# Editing an antibody Fv against an archaeal acylphosphatase

The binder covers a surface of an archaeal acylphosphatase made up of exposed β-strands, one side of a helix and short neighbouring loops. The patch mixes charged side chains with hydrophobic ones and accessible backbone. The binder is an antibody Fv, numbered sequentially along each chain.

Target sequence: MVSKKIIVSGRVQGVFYRRFVYNYAIKLGLKGYVKNLVNGDVEIVVQGETSKINELIKECRKGPNGAYVENIELSEFEEKVFASFEIRY

Starting design: VH: EVQLVESGGGLVQPGGSLRLSCAASGFTDGISRDHWVRQAPGKGLEWVARISFDFGSPRYADSVKGRFTISADTSKNTAYLQMNSLRAEDTAVYYCARLVFGSDPKDPRKDYWGQGTLVTVSS VL: DIQMTQSPSSLSASVGDRVTITCRASQDIDPVLPDFVAWYQQKPGKAPKLLIYWVDNLESGVPSRFSGSGSGTDFTLTISSLQPEDFATYYCQQNYNGKYTFGQGTKVEIK

Computed backbone of the complex, before any changes:
């Protein structure tokens, strides 16, 4: 069980990016959340199997139509265990 | 039509300071990033700093962190690079670039570059 | 830190030739992070011009003779039929984990 924090920058708000992430995270059996940050970035916190987290990160580059991902920053995340994956507001 | 014009370059002694400006004219549609990229005489390109024009969130190359500060003034459609504690190795042409992430799915990013401004750091 | 090394550093070619320029990361670009590779063209005394972003996406207005490919640590810019106006220096550039790194450049000269 691994936890990662992912910060995605670019044109990533107002383009259904959180729904895109949510759909993939559910498909991959991952837990955590995705939310928009005040600074225009998207924050993703994700827990699960390393290979599945890596798959999610690769999909995060693509994003939905209308998005453009400029950069992805990764860091470790040490917090309580999540029971689900959710979109936070 | 977007045009970027850098200004504020010049000759300065080591330890000195300069402030570069990147003034944009014309209309940019969408979210944008302002970058500074420098090129020492006869050398390749080196990224220096970036800021989200609308949101802030600056980023810096390790070589300039703690000495340079990037900022933006949306009311003047202008980005700035404050350069402090200048060293001889900071001598370069400084380009500003604006990366615009538009709403057109066929053309999701556009790069605009200025002409460059020369900064010379020598005693 | 990751360095991007281009090969060759310079080349001479004739109009009509196929030209290939490679760009290699000094170490494996983190296999978990997606590739954000761009290619720029720069002519003497001018600002760089974006040709390709996201490894293989051609910027609007760039001739189709330019193409990009690659993954992992190795990336390639190809000019399928070199034209006189392609005489320039070419740079690869990677966005990687909050950093932006250019290769050292490849100078293309026409014989």
């Amino acid at each position: 069980m691994v936890s990662k924090k992912i910060i995605v920058s670019g044109r990533v708000q107002g383009v259904f990016y959180r729904r895109f992430v949510y759909n993939y995270a559910i498909k991959l059996g991952l837990k955590g959340y995705v939310k928009n940050l005040v600074n225009g970035d998207v924050e993703i916190v994700v827990q699960g199997e390393t290979s599945k987290i890596n798959e999610l990160i690769k999909e995060c580059r693509k994003g939905p139509n209308g998005a453009y991902v400029e950069n992805i920053e990764l860091s470790e995340f040490e917090e309580k265990v999540f029971a689900s994956f959710e979109i936070r507001y | 039509e977007v045009q970027l014009v850098e200004s504020g370059g010049g000759l300065v002694q080591p330890g000195g300071s300069l402030r570069l400006s990147c003034a944009a004219s014309g209309f940019t549609d969408g979210i944008s990033r302002d970058h500074w990229v420098r090129q020492a005489p006869g050398k390749g390109l080196e990224w220096v700093a970036r800021i989200s024009f609308d949101f802030g969130s600056p980023r810096y190359a390790d070589s300039v962190k703690g000495r340079f500060t990037i900022s933006a003034d949306t009311s003047k459609n202008t980005a700035y690079l404050q350069m402090n504690s200048l060293r001889a190795e900071d001598t370069a042409v400084y380009y500003c670039a604006r990366l615009v992430f538009g709403s057109d799915p066929k053309d999701p990013r556009k790069d605009y570059w200025g002409q460059g401004t020369l900064v010379t750091v020598s005693s | 830190d990751i360095q991007m090394t281009q090969s060759p550093s310079s080349l001479s070619a004739s109009v009509g030739d196929r030209v290939t320029i490679t760009c290699r990361a000094s170490q494996d670009i983190d296999p978990v992070l997606p590739d954000f590779v761009a290619w720029y063209q720069q002519k003497p005394g001018k600002a760089p011009k974006l040709l390709i972003y996201w490894v293989d996406n051609l910027e609007s207005g760039v001739p189709s003779r330019f193409s990009g490919s690659g993954s992992g640590t190795d990336f390639t810019l190809t000019i399928s039929s070199l034209q006189p106006e392609d005489f320039a220096t070419y740079y690869c550039q990677q966005n990687y984990n909050g950093k932006y790194t250019f290769g050292q450049g490849t100078k293309v000269e026409i014989k």

All structures and effects on binding are computed predictions, not measurements. Each round edits the incumbent, the best design so far.

## Round 1

Status of heavy-chain Phe55→Asn with light-chain Pro31→Glu and Pro34→Gly: predicted affinity falls below the incumbent's. Phe55 originally rests against target Asn39 and Gly40, and Pro34 against target Ile57, Arg61 and Ile72, while Pro31 has no stable contact. The variant cannot be placed with confidence. Lost packing or a loop loosened by removing both prolines could be responsible.

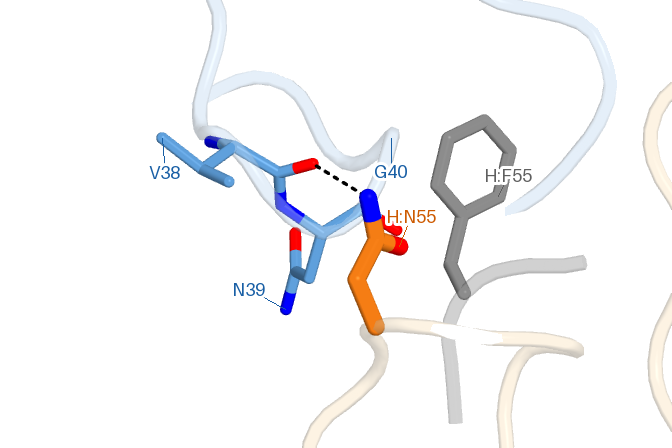
Heavy-chain Phe55→Asn beside target Val38, Asn39 and Gly40, with the old side chain gray, the new one orange and target residues blue. Only one of the repeated predictions is pictured each time, with dashes for its possible hydrogen bonds; some don't hold up in repeat predictions, and the text doesn't count them.

## Round 2

If heavy-chain Arg33→Asn, Ser57→Ile and Arg109→Val go ahead, the incumbent is predicted to remain by far the better binder. The edits remove Arg33's salt bridge to target Glu70 and the arginine that packs against and hydrogen-bonds to target Tyr68. Ser57 only grazes target Asn39. No reliable pose emerges, and the loss cannot be assigned to one edit.

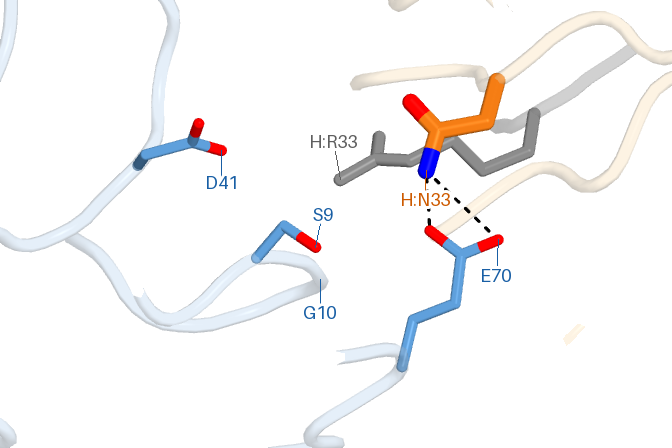
Heavy-chain Arg33→Asn near target Ser9, Gly10, Asp41 and Glu70.

## Round 3

It seems that heavy-chain Phe101→Glu with light-chain Pro34→Leu and Lys99→Asn is strongly unfavorable to predicted binding. In the incumbent, Phe101 lies against target Gly10, Arg11, Tyr68 and Glu70, Pro34 meets the helix, and Lys99 has no steady partner. The new pose is uncertain, but a carboxylate replacing the ring could both lose packing and repel Glu70.

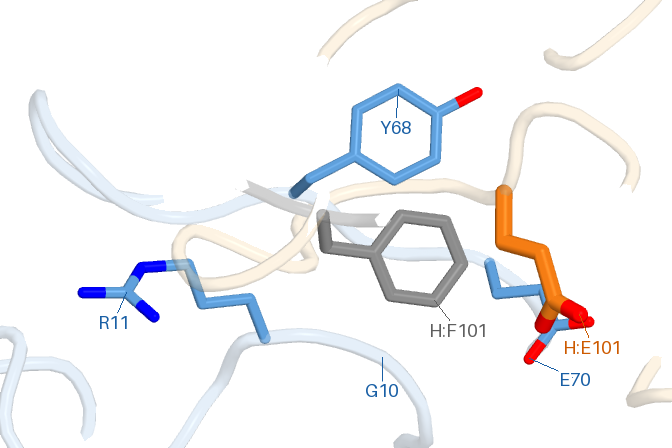
Heavy-chain Phe101→Glu, overlaid on the earlier pose, with target Gly10, Arg11, Tyr68 and Glu70.

## Round 4

Status of light-chain Asp35→Glu, Phe36→Leu and Tyr100→Gly: modelled affinity drops sharply. Beforehand, Asp35 has a backbone hydrogen bond with target Arg61, Phe36 covers target Arg61, Val69 and Ile72, and Tyr100 hydrogen-bonds to target Glu70. Removing both aromatic rings may hollow out the interface, although the variant has no dependable pose to confirm this.

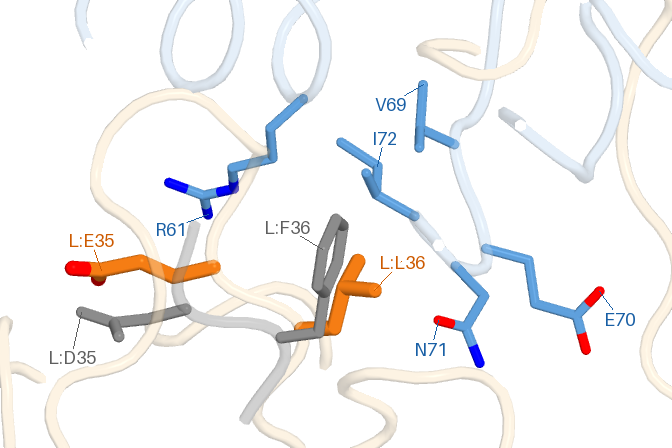
Light-chain Phe36→Leu and Asp35→Glu, overlaid on the earlier pose, with target Arg61 and Val69 through Ile72.

## Round 5

If light-chain Tyr100→Leu goes ahead alone, the incumbent is expected to bind much better than the variant. Leucine cannot supply the tyrosine's hydrogen bond to target Glu70, and the complex is no longer confidently modelled. The hydroxyl, the ring that positions it, or both appear important.

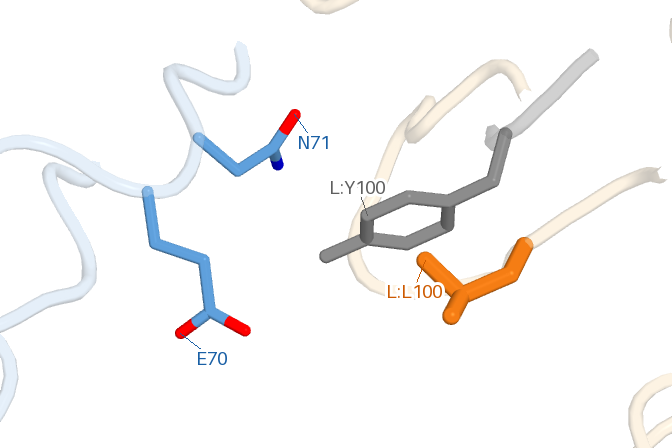
Light-chain Tyr100→Leu beside target Glu70 and Asn71.

## Round 6

Light-chain Phe36→Ala, placed in the incumbent, seems highly unfavorable to computed binding. The phenyl ring spans target Arg61 on the helix and Val69 and Ile72 on the strand. A methyl group probably cannot fill that space, and the variant's placement is unresolved.

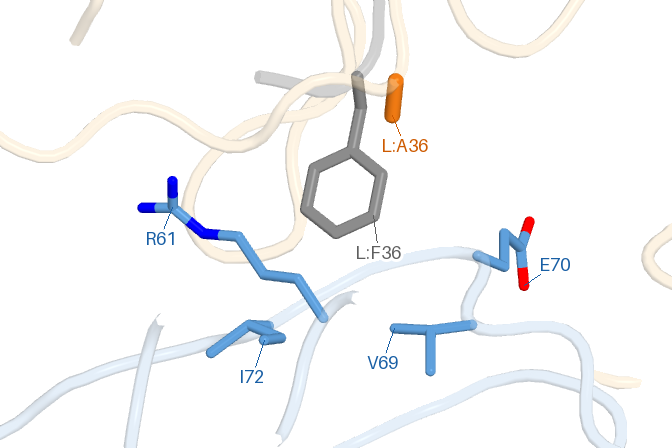
Light-chain Phe36→Ala among target Arg61, Val69, Glu70 and Ile72.

## Round 7

Status of heavy-chain Ile31→Phe: predicted affinity improves over the incumbent. Isoleucine contacts target Arg11, whereas phenylalanine also reaches Gly10, and heavy-chain Phe101 gains a backbone hydrogen bond with Arg11. A broad, flat ring plausibly suits the exposed backbone at a glycine. The edit is carried forward.

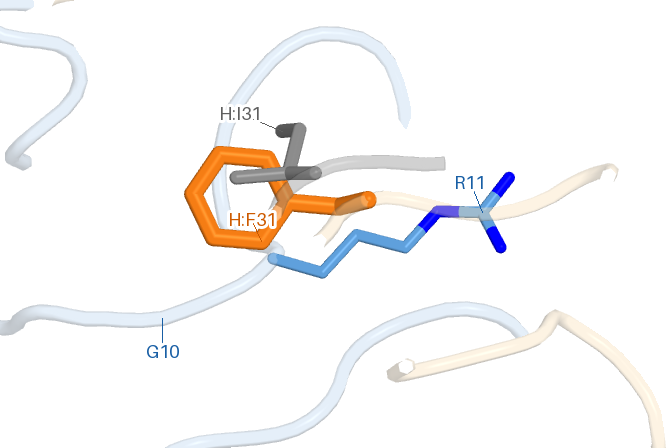
Heavy-chain Ile31→Phe beside target Gly10 and Arg11.

## Round 8

If heavy-chain Gly102→Ser and light-chain Gly98→Pro go ahead, the incumbent keeps a large predicted advantage. Position 102 brushes target Arg11 either way, while Pro98 turns a marginal contact with target Asn71 into packing against Asn71 and Glu73. These contacts do not explain the loss. Either glycine may allow a backbone shape that its replacement resists.

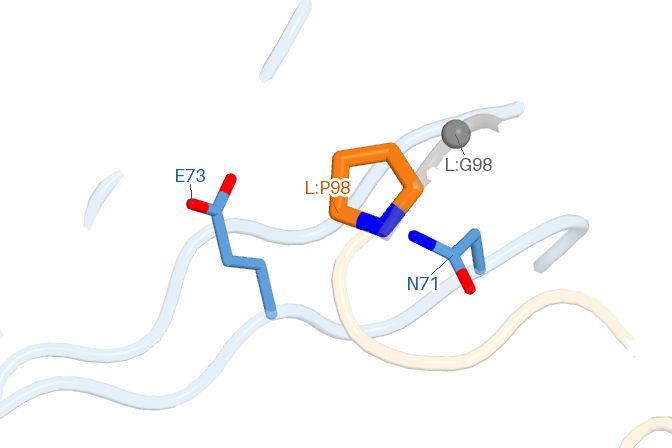
Light-chain Gly98→Pro beside target Asn71 and Glu73.

## Round 9

It seems that light-chain Pro34→Val, Asn95→His and Tyr100→Arg together are very unfavorable to modelled binding. In the incumbent, Pro34 sits against target Arg61 and Ile72, Asn95 hydrogen-bonds to the backbone of target Glu70, and Tyr100 also bonds to that glutamate. The variant lacks a trustworthy pose, suggesting that a complementary charge does not make up for disturbing this arrangement.

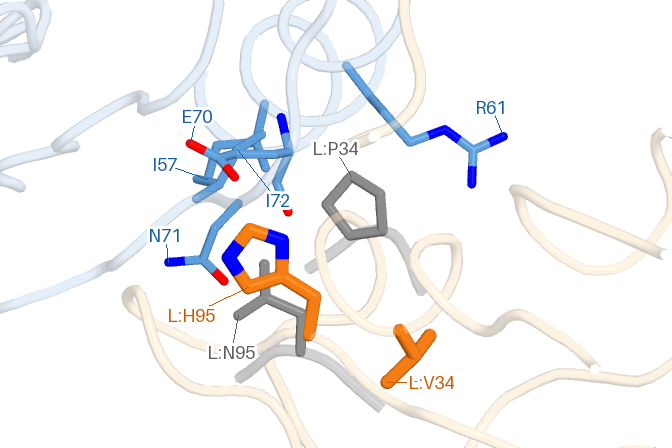
Light-chain Asn95→His and Pro34→Val, overlaid on the earlier pose, with target Ile57, Arg61 and Glu70 through Ile72.

## Round 10

Status of heavy-chain Ser103→Lys: expected affinity is greatly diminished. Serine makes only glancing contact with target Arg11, and the lysine variant cannot be positioned reliably. In this incumbent, the loop may be unable to accommodate a long, positive side chain beside the arginine.

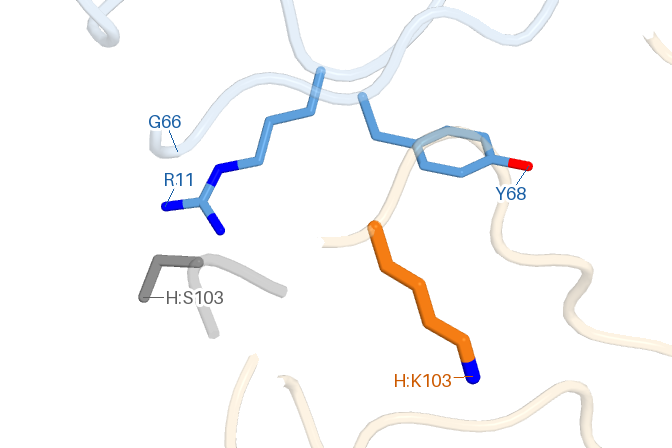
Heavy-chain Ser103→Lys, overlaid on the earlier pose, with target Arg11, Gly66 and Tyr68.

## Round 11

If heavy-chain Arg33→Tyr, Ser52→Asn and Asp107→Glu go ahead, the incumbent is predicted to be outperformed. Tyr33 gives up the salt bridge to target Glu70 but still packs there, and it also covers target Gly10 and hydrogen-bonds to its backbone. Asn52 just reaches target Asn39, position 107 stays without a steady contact, and light-chain Asn95 gains a hydrogen bond to Glu70. The tyrosine changes contacts most, but its effect is not isolated. All three edits are kept.

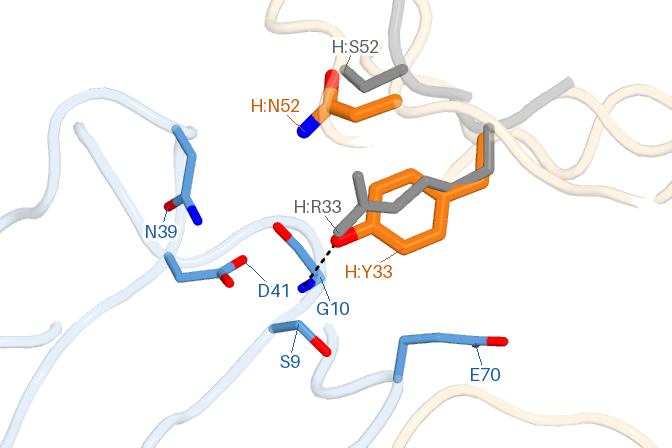
Heavy-chain Arg33→Tyr and Ser52→Asn with target Ser9, Gly10, Asn39, Asp41 and Glu70.

## Round 12

Heavy-chain Ser103→Lys and Pro105→Arg, placed in the new incumbent, seem unfavorable to predicted binding. Lys103 presses against target Arg11, bringing like charges together. Arg105 hydrogen-bonds to the backbone of target Lys62 and Gly63, where proline had no lasting contact. Repulsion or lost loop rigidity may outweigh the added bonds.

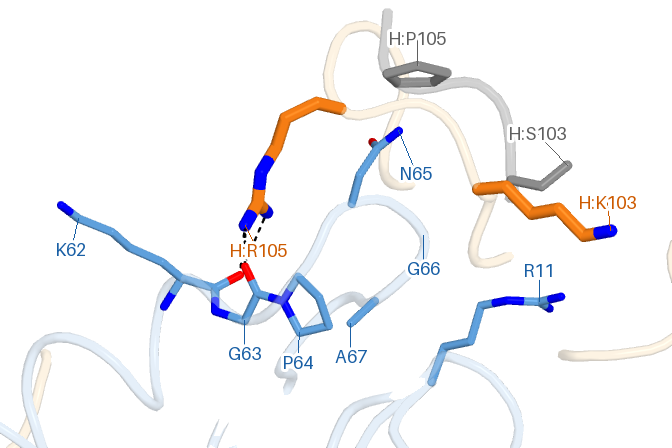
Heavy-chain Pro105→Arg and Ser103→Lys with target Arg11 and Lys62 through Ala67.

## Round 13

Status of heavy-chain Phe101→Glu and Arg109→Ala: computed affinity falls far below the incumbent's. Both original side chains lie against target Tyr68, and Phe101 also covers target Gly10, Arg11 and Glu70. No convincing pose is found. Stripping the packing around Tyr68 while placing an acid near Glu70 is a plausible cause.

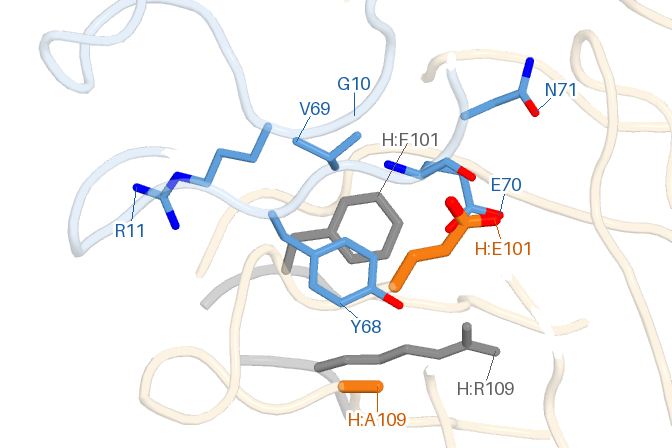
Heavy-chain Phe101→Glu and Arg109→Ala, overlaid on the earlier pose, with target Gly10, Arg11 and Tyr68 through Asn71.

## Round 14

If heavy-chain Phe55→Tyr goes ahead, the incumbent is roughly matched in predicted binding. Either ring rests on target Asn39 and Gly40, and the added hydroxyl shows no hydrogen bond to the target. Phe55 stays.

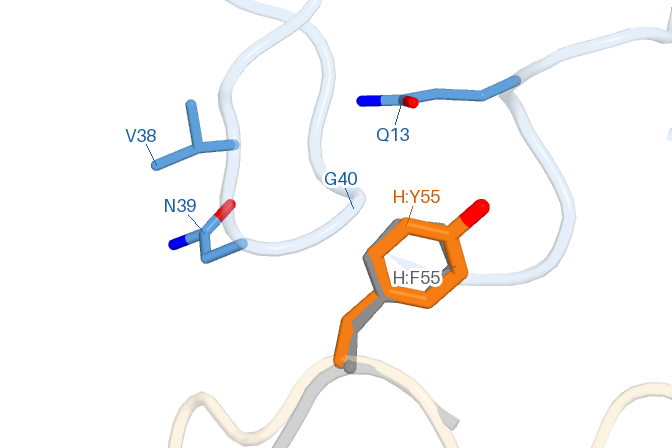
Heavy-chain Phe55→Tyr near target Gln13, Val38, Asn39 and Gly40.

## Round 15

It seems that heavy-chain Phe55→Leu is inconsequential for modelled binding. Leucine keeps the contact with target Asn39 but loses Gly40. Among other shifts, heavy-chain Arg59 gains a salt bridge to target Asp41. An aromatic ring appears dispensable here, and the incumbent is unchanged.

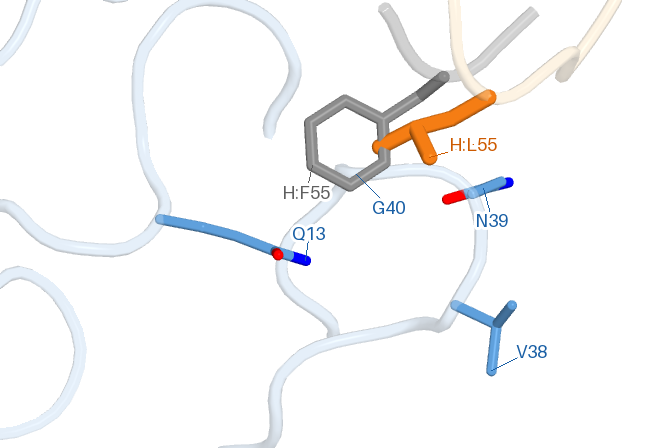
Heavy-chain Phe55→Leu near target Gln13, Val38, Asn39 and Gly40.

## Round 16

Status of heavy-chain Phe101→Leu and Ser103→Lys: predicted affinity improves, and both edits are carried forward. Leu101 retains packing against target Gly10, Arg11 and Tyr68 but loses the backbone hydrogen bond with Arg11. It also withdraws from target Glu70, which gains a salt bridge to heavy-chain Arg50. Lys103 lies against Arg11 despite their like charges.

Because this lysine accompanies losses in rounds 10 and 12, its effect probably depends on its neighbours. The smaller leucine may let the loop settle differently, but it is not tested alone.

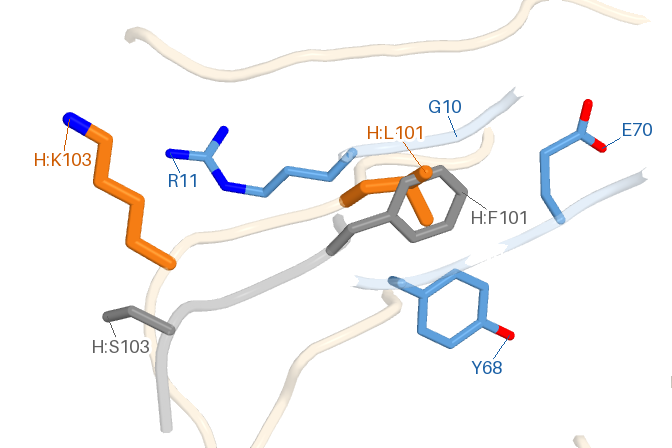
Heavy-chain Phe101→Leu and Ser103→Lys with target Gly10, Arg11, Tyr68 and Glu70.

## Round 17

If heavy-chain Arg109→Tyr goes ahead, the incumbent is expected to remain much the stronger binder. Arginine packs against target Tyr68, whereas tyrosine only skims target Val69 and Glu70. Heavy-chain Leu101 loses its Tyr68 contact too. The flexible arginine, with its flat cationic tip, likely fits against that ring in a way tyrosine cannot.

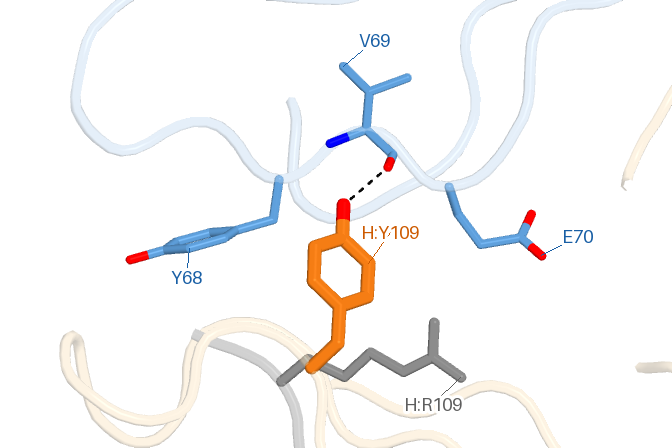
Heavy-chain Arg109→Tyr beside target Tyr68, Val69 and Glu70.

## Round 18

Heavy-chain Asp104→Ser and Pro105→Arg with light-chain Asp35→Glu seem strongly unfavorable to computed binding. Position 104 has no steady contact before or after, and Arg105 gains hydrogen bonds to the backbone of target Lys62, Gly63 and Pro64. However, Asp35's salt bridge to target Arg61 gives way to a backbone hydrogen bond, and light-chain Leu33 and Asn97 lose backbone bonds with target Arg61 and Asn71, respectively. Those losses may dominate, though no edit is isolated.

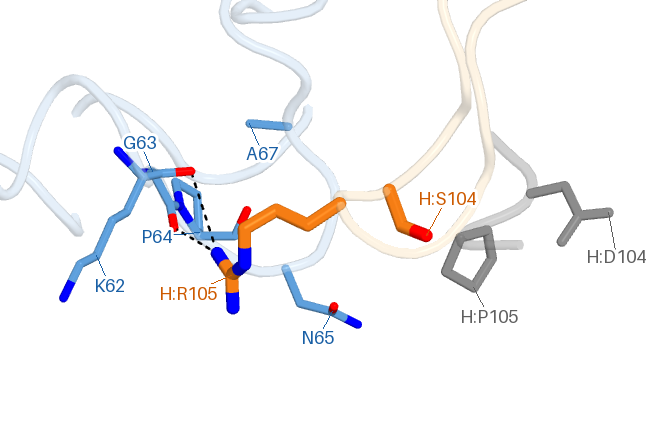
Heavy-chain Pro105→Arg and Asp104→Ser, with the old binder overlaid on the new pose, near target Lys62 through Asn65 and Ala67.

## The best design

The round 16 design is the best overall, with a confidently modelled interface and far better predicted binding than the start. It carries heavy-chain Ile31→Phe, Arg33→Tyr, Ser52→Asn, Phe101→Leu, Ser103→Lys and Asp107→Glu, and its light chain is unchanged.

Final sequence: VH: EVQLVESGGGLVQPGGSLRLSCAASGFTDGFSYDHWVRQAPGKGLEWVARINFDFGSPRYADSVKGRFTISADTSKNTAYLQMNSLRAEDTAVYYCARLVLGKDPKEPRKDYWGQGTLVTVSS VL: DIQMTQSPSSLSASVGDRVTITCRASQDIDPVLPDFVAWYQQKPGKAPKLLIYWVDNLESGVPSRFSGSGSGTDFTLTISSLQPEDFATYYCQQNYNGKYTFGQGTKVEIK

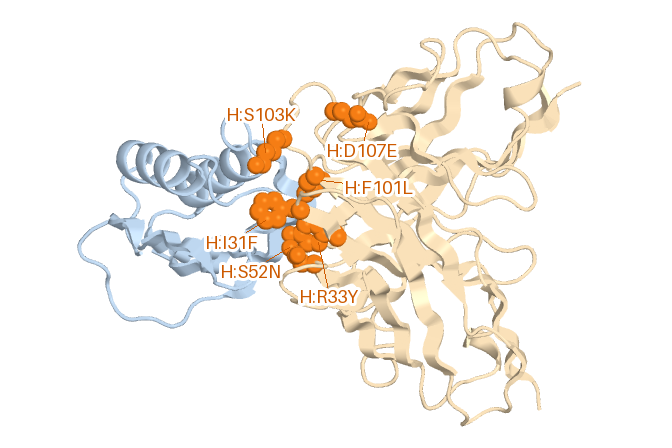
The whole final complex, with the target pale blue, the binder pale orange and side chains that differ from the start as orange spheres.

## What the target wants

The predictions favor large side chains along the target strand from Tyr68 to Ile72. Single edits give the clearest support to light-chain Phe36 between helix and strand, light-chain Tyr100 bonding to target Glu70 and Asn71, and heavy-chain Arg109 against target Tyr68. Combined edits more tentatively support light-chain Asp35 opposite target Arg61, and light-chain Asn95 and Gly98 in the loop that hydrogen-bonds along the strand.

Over target Gly10 and Arg11, the predictions favor heavy-chain packing: phenylalanine at 31 and, alongside their companion edits, tyrosine at 33 and leucine at 101. Heavy-chain position 55 accepts phenylalanine, tyrosine or leucine, while heavy-chain Lys103 appears in an improved design only together with Leu101.

The predictions argue against shrinking light-chain Phe36 or Tyr100 and against tyrosine at heavy-chain 109. They also disfavor the combinations that put glutamate at heavy-chain 101 or arginine at heavy-chain 105, or that replace loop glycines and prolines, even where new contacts form.